Student: The target is a DUF600 family protein from Alphaproteobacteria, with this sequence: MSGFDQAAADTILGELARQIVADEEFQGKPWQAIALVIGVRPRRRVFGYLYRPDGSWEAAIPRASRPTIEKAQELAAAMQVDGRESWKVCLLQLMAPGPQIMADFEYDDHGRWDVSPANLESRVEELRPQVQQR

The starting design is a 91-residue minibinder: MKIVKILIIADKKKGDKVELSEAVDLQVPESEAKKAAHDAISKALERKKTDDPDYYIKITVYVKGDDNQDDLKEFIKGFLAEQDKVEFEVF

Modelled complex:
């Protein structure tokens, strides 16, 4: 049971997804899916991947990365419940067509989805959105 | 074909405080690694561009490959050394 206005949060999430899809980094590229990890606490951070229909991938971050993080901060604020801090990091997964939007929020472990030298070879596949996932 | 793996972490900083952190990982053929690293770093610098004289950028690069990658690392160091208000480490 949430104590926040879910309709308002859903509206902001939709705005964030549309902003990402319209970004120069993703426009004109053949993508099947996008995964972005957007951190708002303790500091602002972002990384992500573009996944092509043939299964290949490349690292991709919105060219407008600061506006993207600011929209995510609006989402976090809209999801705040009385007396508690909102989530620290969001995994946003977009699947063509549509796009289908999936979001997962981490309130405790700000490093849950981070890429690092230790996981560099596997993290990209762990974050790949599943085709036809609901 | 040899694949080189590169992780680039770009932090926009003021003093010890990180305002914005970005990470980009690359897995590319060795023959493409210099261009890929150059382009990814350039995009990261552009996203963090600011007129505020108190901010600087710290770029940390990790390079992993089957063989010694000293030529690639020296290329990256050379490129980063040309950038104003950039601190860097290349591993």
């Amino acid at each position: 049971m949430s104590g926040f206005d879910q309709a308002a949060a859903d509206t902001i999430l939709g705005e964030l997804a549309r902003q990402i899809v319209a970004d120069e980094e993703f426009q004109g590229k053949p993508w099947q899916a996008i995964a972005l990890v957007i951190g708002v606490r303790p500091r602002r951070r972002v990384f992500g991947y573009l996944y092509r229909p043939d299964g290949s991938w490349e690292a991709a971050i919105p060219r407008a990365s600061r506006p993207t993080i600011e929209k995510a901060q609006e989402l976090a604020a809209a999801m705040q419940v009385d007396g508690r801090e909102s989530w620290k990091v969001c995994l946003l997964q977009l699947m063509a067509p549509g796009p289908q939007i999936m979001a997962d929020f981490e309130y405790d472990d700000h490093g849950r989805w981070d890429v690092s030298p230790a996981n560099l070879e596997s993290r990209v596949e762990e974050l790949r959105p599943q085709v036809q996932q609901r | 074909m040899k694949i080189v793996k590169i992780l680039i972490i770009a932090d926009k900083k003021k003093g010890d405080k990180v305002e914005l952190s970005e990470a980009v990982d690359l897995q590319v053929p060795e023959s493409e690694a210099k261009k890929a690293a150059h382009d990814a770093i350039s995009k990261a610098l552009e996203r963090k561009k600011t007129d505020d004289p108190d901010y600087y950028i710290k770029i940390t690069v990790y390079v992993k490959g089957d063989d010694n990658q000293d030529d690639l690392k020296e290329f990256i160091k050379g490129f980063l050394a040309e950038q104003d208000k950039v601190e860097f480490e290349v591993f």

Where does it sit on the target?

Tutor: The site centres on the target strand containing V46, F47 and Y49. Around it lie the target's arginines R43, R44, R63 and R66, a surface formed by W57, A59 and I61, and the stretch from V115 to E121. The binder pairs its second strand with the target's, while its first strand and first helix add contacts. All structures and changes in binding discussed here are computed, and none is measured.

Student: What happens when the binder takes S21Y, A23W and K43H together?

Tutor: The variant is far less likely to bind, by the model. Binder S21 and A23 make backbone hydrogen bonds to the target strand at R44 and V46, and binder K43 forms a salt bridge with target E25. Afterwards, no reliable pose emerges. Two bulky rings may keep the strands apart, though no single substitution can be blamed.

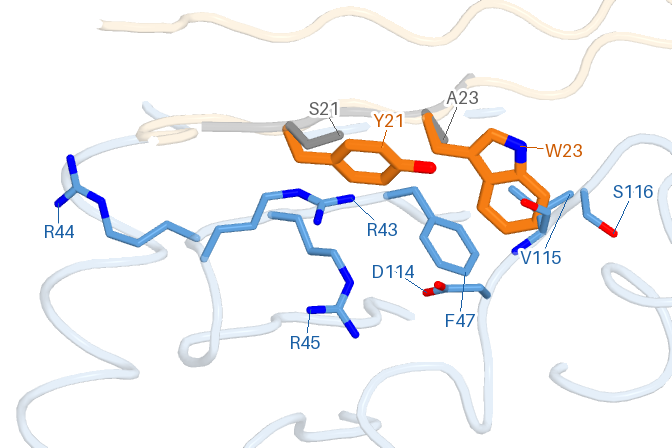
A23W and S21Y are laid onto the earlier pose near target R44, R45, F47 and V115, with old side chains gray, new ones orange and target residues blue. Only one of the repeated predictions is pictured each time, with dashes for its possible hydrogen bonds; the discussion ignores those that don't recur across predictions.

Student: And V18D alone?

Tutor: It scores far below the starting design. V18, on the binder's second strand, rests against target R43, and with aspartate the binder cannot be placed with confidence. An acid beside arginine sounds attractive, but arginine also has a hydrocarbon stem, which valine probably suits better.

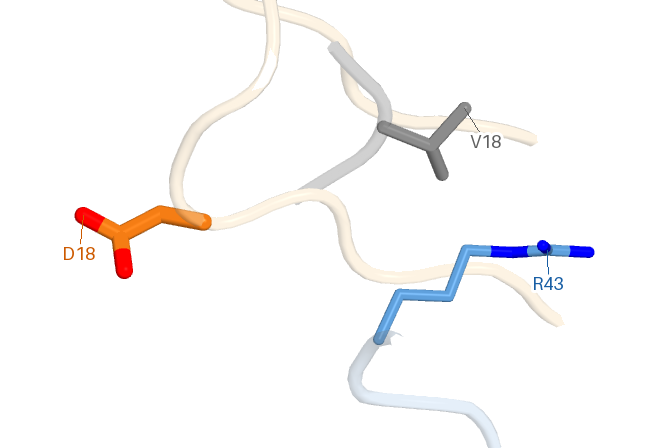
V18D is laid onto the earlier pose beside target R43.

Student: What about L7S, on the first strand?

Tutor: That is predicted to be severely damaging. Leucine nestles against target V115, S116, P117 and L120, whereas serine reaches only P117. Binder K64 gains contact with that proline but loses its salt bridge to target E121. A small polar side chain apparently leaves this largely nonpolar patch poorly covered.

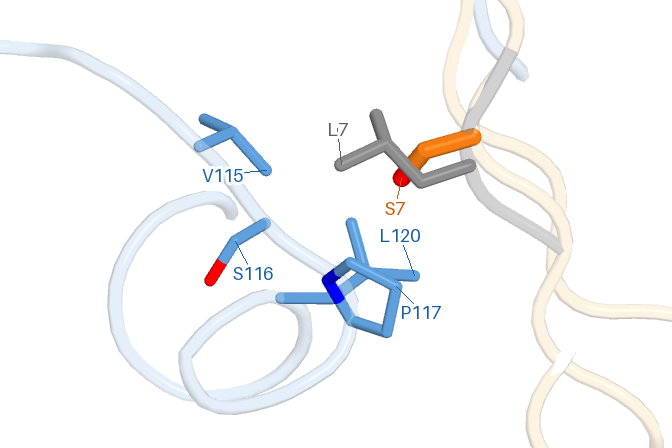
L7S is shown with target V115, S116, P117 and L120.

Student: How do D25S, Q27R and Y55F fare together?

Tutor: They come out far behind in the prediction. At binder position 25, serine keeps the hydrogen bond to target Y49 but gives up packing against W57, V115 and L120. Binder R27 stays on target W57 and pairs with E121, which loses its bridge to binder K64. Binder L7 also slips off target V115 and L120, while position 55 has no lasting contact either way. The thinner packing may matter, but the substitutions are not separated.

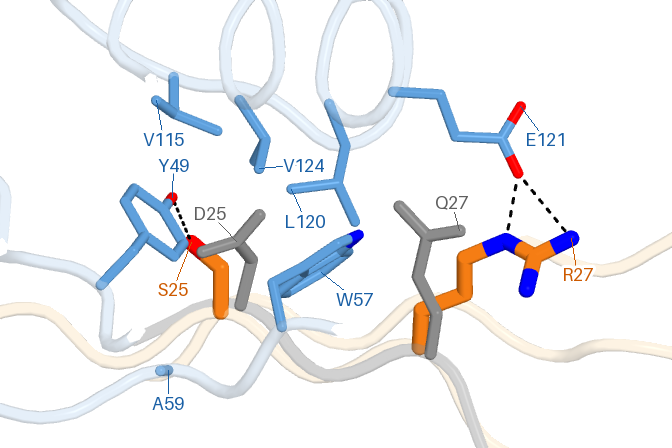
D25S and Q27R are shown with target Y49, W57, V115, L120 and E121.

Student: What does K5Q do?

Tutor: It gives a poorer predicted binder. K5, on the first strand, forms a salt bridge with target E121. Glutamine still touches E121 and adds target L120, but it is neutral, suggesting that the charge pair is worth more than the added packing.

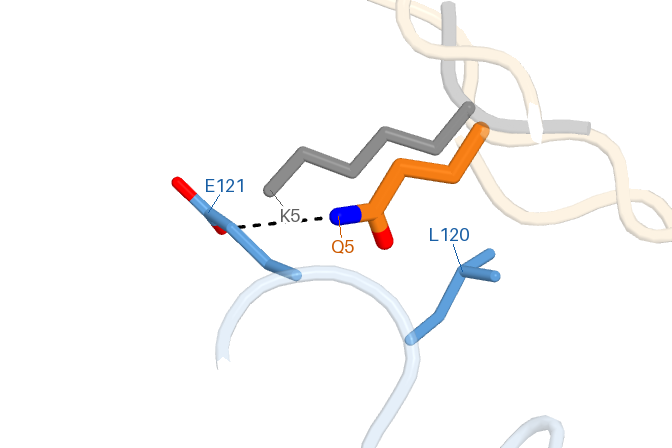
K5Q is shown with target L120 and E121.

Student: And L20N, on the second strand?

Tutor: By the model, this variant is much less likely to bind. Leucine lies against target R44, and asparagine leaves the complex without a dependable pose. The two are similar in size, so the loss of nonpolar surface is a plausible cause.

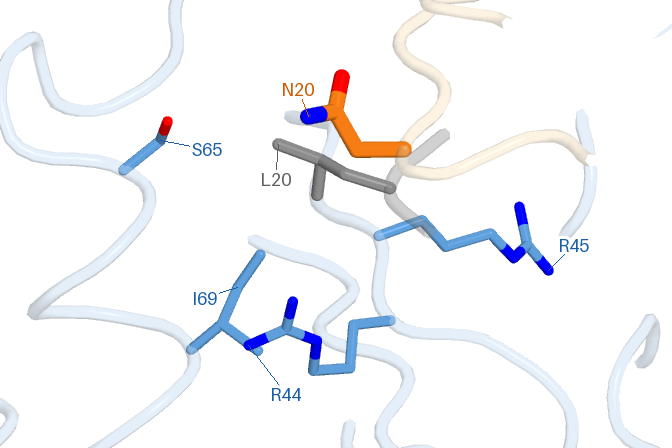
L20N is shown with target R44, R45, S65 and I69.

Student: What about K12L?

Tutor: It scores above the starting design and becomes the current lead. K12, on the first strand, puts a positive charge close to target R66. Leucine only grazes that arginine, so the benefit probably comes from removing repulsion. It holds even though binder E19 loses its salt bridge to R66.

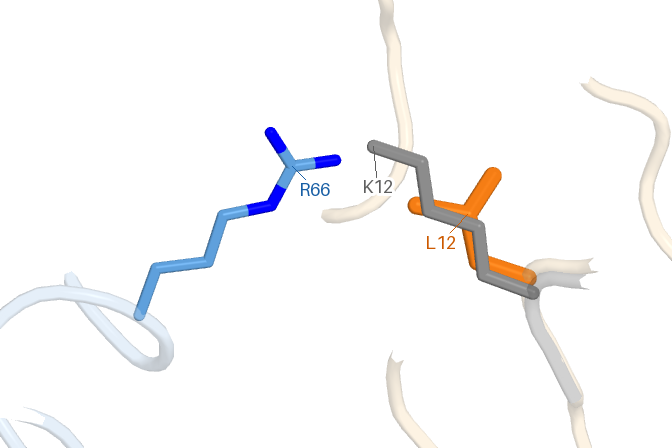
K12L is shown beside target R66.

Student: With L12 carried forward, what do V18Y, S21E and R47W do?

Tutor: The variant falls far behind the current lead in the prediction. Binder Y18 hardly reaches target R43, where valine packs, although binder E21 bridges to R43 and keeps the backbone pairing. On the binder's helix, W47 contacts target I61 and R63 as arginine does, without the like charge, but binder E46 loses its bridge to R63. The losses seem to outweigh those gains, with each substitution's share unknown.

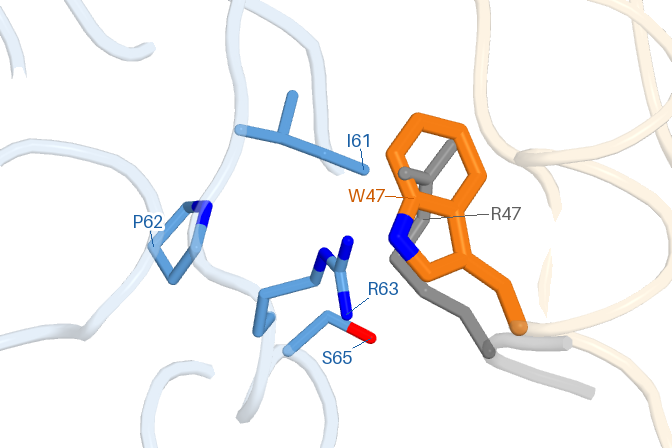
R47W is shown with target I61, P62, R63 and S65.

Student: And K48L, on that same helix?

Tutor: It is predicted to be advantageous, and joins K12L in the current lead. Lysine just brushes target R66, while leucine has no persistent target contact. Binder L20 also gains packing against target R44. Less positive charge near the arginines may help, though the contacts offer only a thin explanation.

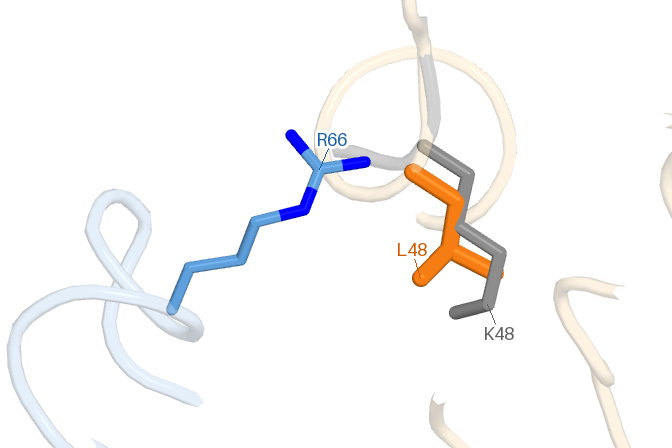
K48L is shown with target R66.

Student: How does L20D compare with that lead?

Tutor: It scores below it. Here leucine contacts target R44 and I69. Aspartate forms salt bridges with R44 and R66, but I69 is left behind and binder E19 loses its own bridge to R44. Together with L20N, this suggests that position 20 prefers a nonpolar side chain even among arginines.

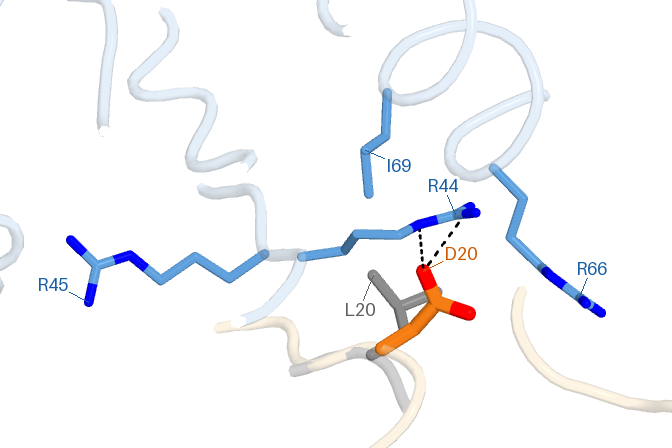
L20D is shown with target R44, R45, R66 and I69.

Student: What happens with L7W?

Tutor: The result is a poorer predicted binder. Tryptophan retains target V115, S116 and P117 but misses L120. Elsewhere, binder K5 and A23 lose packing on target E121 and F47 respectively, and binder K64 loses its hydrogen bond to the P117 backbone. Serine seems too small for this spot, and tryptophan big enough to unsettle its neighbours.

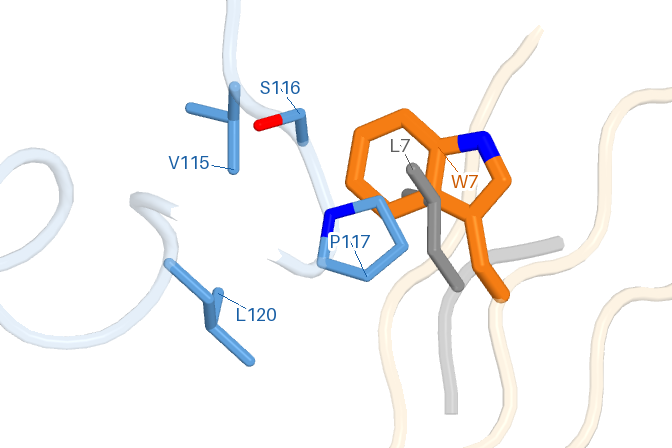
L7W is shown with target V115, S116, P117 and L120.

Student: What about S21N, E22D and D25E together?

Tutor: They are predicted to be damaging, and the binder adopts a different pose. Its position 21 trades backbone pairing with target R44 and V46 for contacts with G48 and A59. Position 22 leaves target V46, I61 and S65 for a salt bridge with R45. Position 25 moves from target Y49, W57 and L120 to R44 and R66. Substitutions that each look conservative can apparently combine to realign a strand.

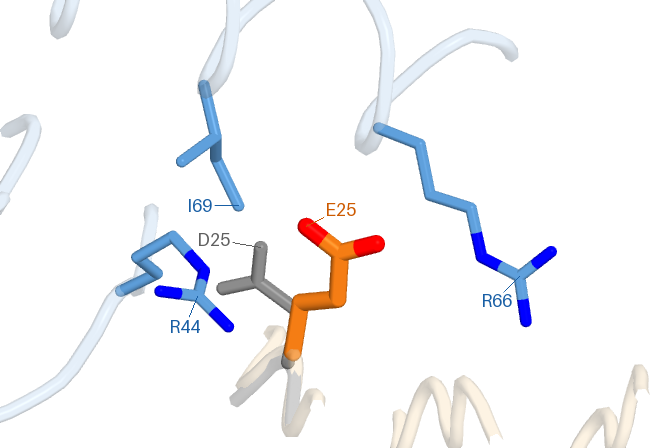
D25E is shown near target R44, R66 and I69, with the old binder laid onto the new pose.

Student: And Q27E?

Tutor: It is predicted to be tolerated, with no clear change, so the lead keeps Q27. Both side chains lie against target W57 from the binder's second strand. Their shapes are similar, and the added negative charge seems to matter little.

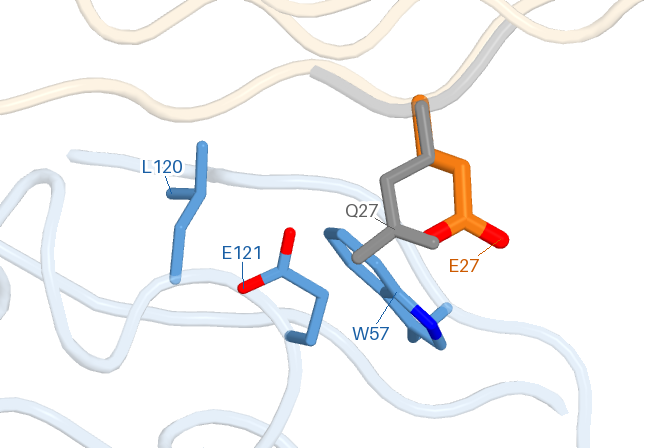
Q27E is shown with target W57, L120 and E121.

Student: What does D25G do?

Tutor: It scores about level with the current lead and is not carried forward. Binder D25 hydrogen-bonds to target Y49 and packs against Y49, W57 and L120, while glycine only skims these and A59. Aspartate's contacts may bring little net benefit, perhaps because partly burying a charge has a cost.

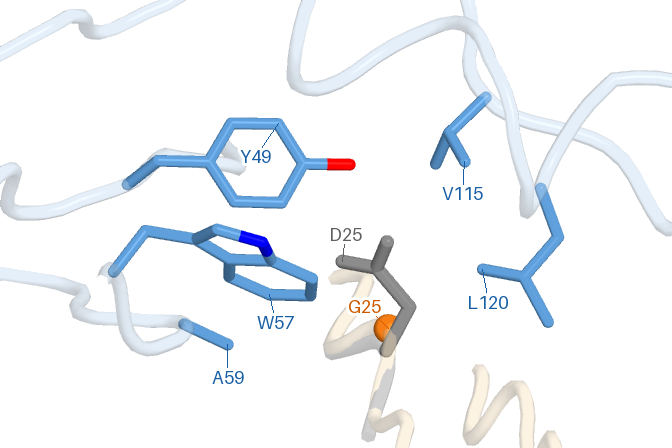
D25G is shown with target Y49, W57, A59, V115 and L120.

Student: How about E19D, L20V and D25P?

Tutor: This variant comes out ahead in the prediction, and all three enter the current lead. Binder D19 keeps the salt bridge to target R44 and adds a backbone hydrogen bond to it. Binder V20 stays nonpolar, touching target R66 instead of R44 and I69. Binder P25 drops the hydrogen bond and the W57 contact, and sits against target Y49, A59 and L120. Binder R47 also gains a backbone hydrogen bond to target R66, and binder K64 gains packing on target E121. Proline's nonpolar ring plausibly suits its patch, but the credit belongs to the set.

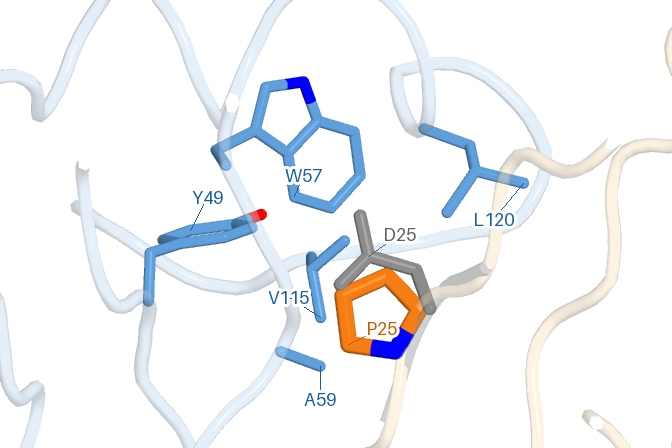
D25P is shown with target Y49, W57, A59, V115 and L120.

Student: What follows from I6V, K43F and T50S?

Tutor: The variant is about as likely to bind, by the model, so the lead stays. Binder positions 6 and 50 remain in glancing contact with target L120 and R66 respectively. Binder F43 leans on target R63, giving up both lysine's bridge to target E25 and its like-charge encounter with K29. Those effects may cancel.

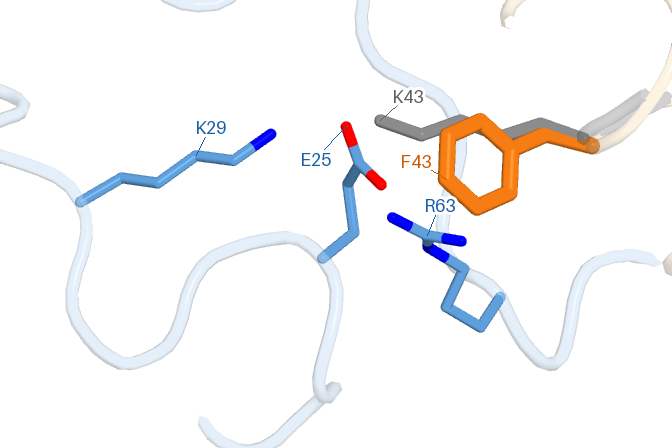
K43F is shown with target E25, K29 and R63.

Student: And A23I, V24M and P25L?

Tutor: They come out roughly even in the prediction and are not kept. Binder I23 preserves backbone pairing with target V46 but loses F47, and M24 settles against target I61. Binder L25 makes a backbone hydrogen bond to target Y49 and covers V115, S116, P117 and L120, while binder L7 gives up V115 and S116. Binder K5 shifts its packing from target E121 to P117, and L12 gains target R66. The contacts look largely redistributed.

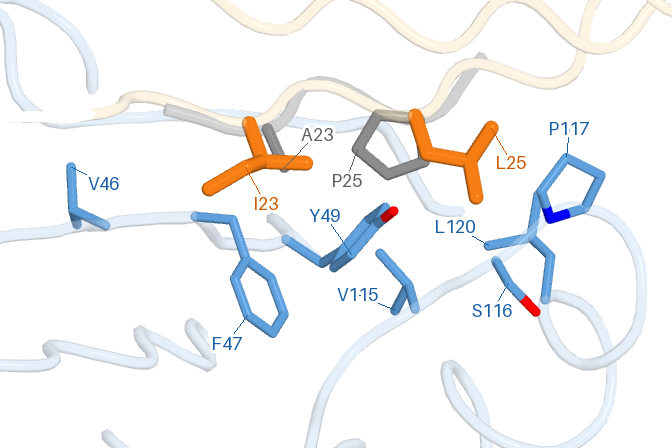
P25L and A23I are shown with target V46, F47, Y49, V115, P117 and L120.

Student: Which design is best overall?

Tutor: The one carrying K12L, E19D, L20V, D25P and K48L is a far better predicted binder than the start, with a confidently modelled interface. Its sequence is: MKIVKILIIADLKKGDKVDVSEAVPLQVPESEAKKAAHDAISKALERLKTDDPDYYIKITVYVKGDDNQDDLKEFIKGFLAEQDKVEFEVF

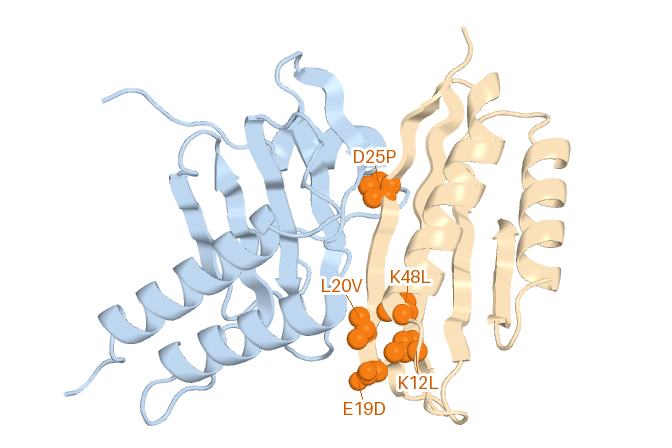
The whole final complex is shown with the target pale blue, the binder pale orange and side chains that differ from the start as orange spheres.

Student: So what does this target want from a binder?

Tutor: The predictions favor a strand paired with target R44 and V46 through the backbone of binder positions 21 and 23, both small in the best design, with E22 between them reaching target I61 and S65. They favor modest aliphatic side chains at binder 18 and 20, against the target's arginines, and leucine at 7, on target V115, P117 and L120. Lysine at binder 5 pairs with target E121, as does K64, whereas at 12 and 48, near target R66, leucine is preferred to lysine.

Binder position 25 appears more permissive, with proline in the best design, and 27 accepts glutamine or glutamate. The predictions argue against aspartate at 18, polar replacements at 20, a much smaller or larger residue at 7, and losing the charge at 5. Bulky rings at 21 and 23 also look risky, though that evidence comes only from combined substitutions.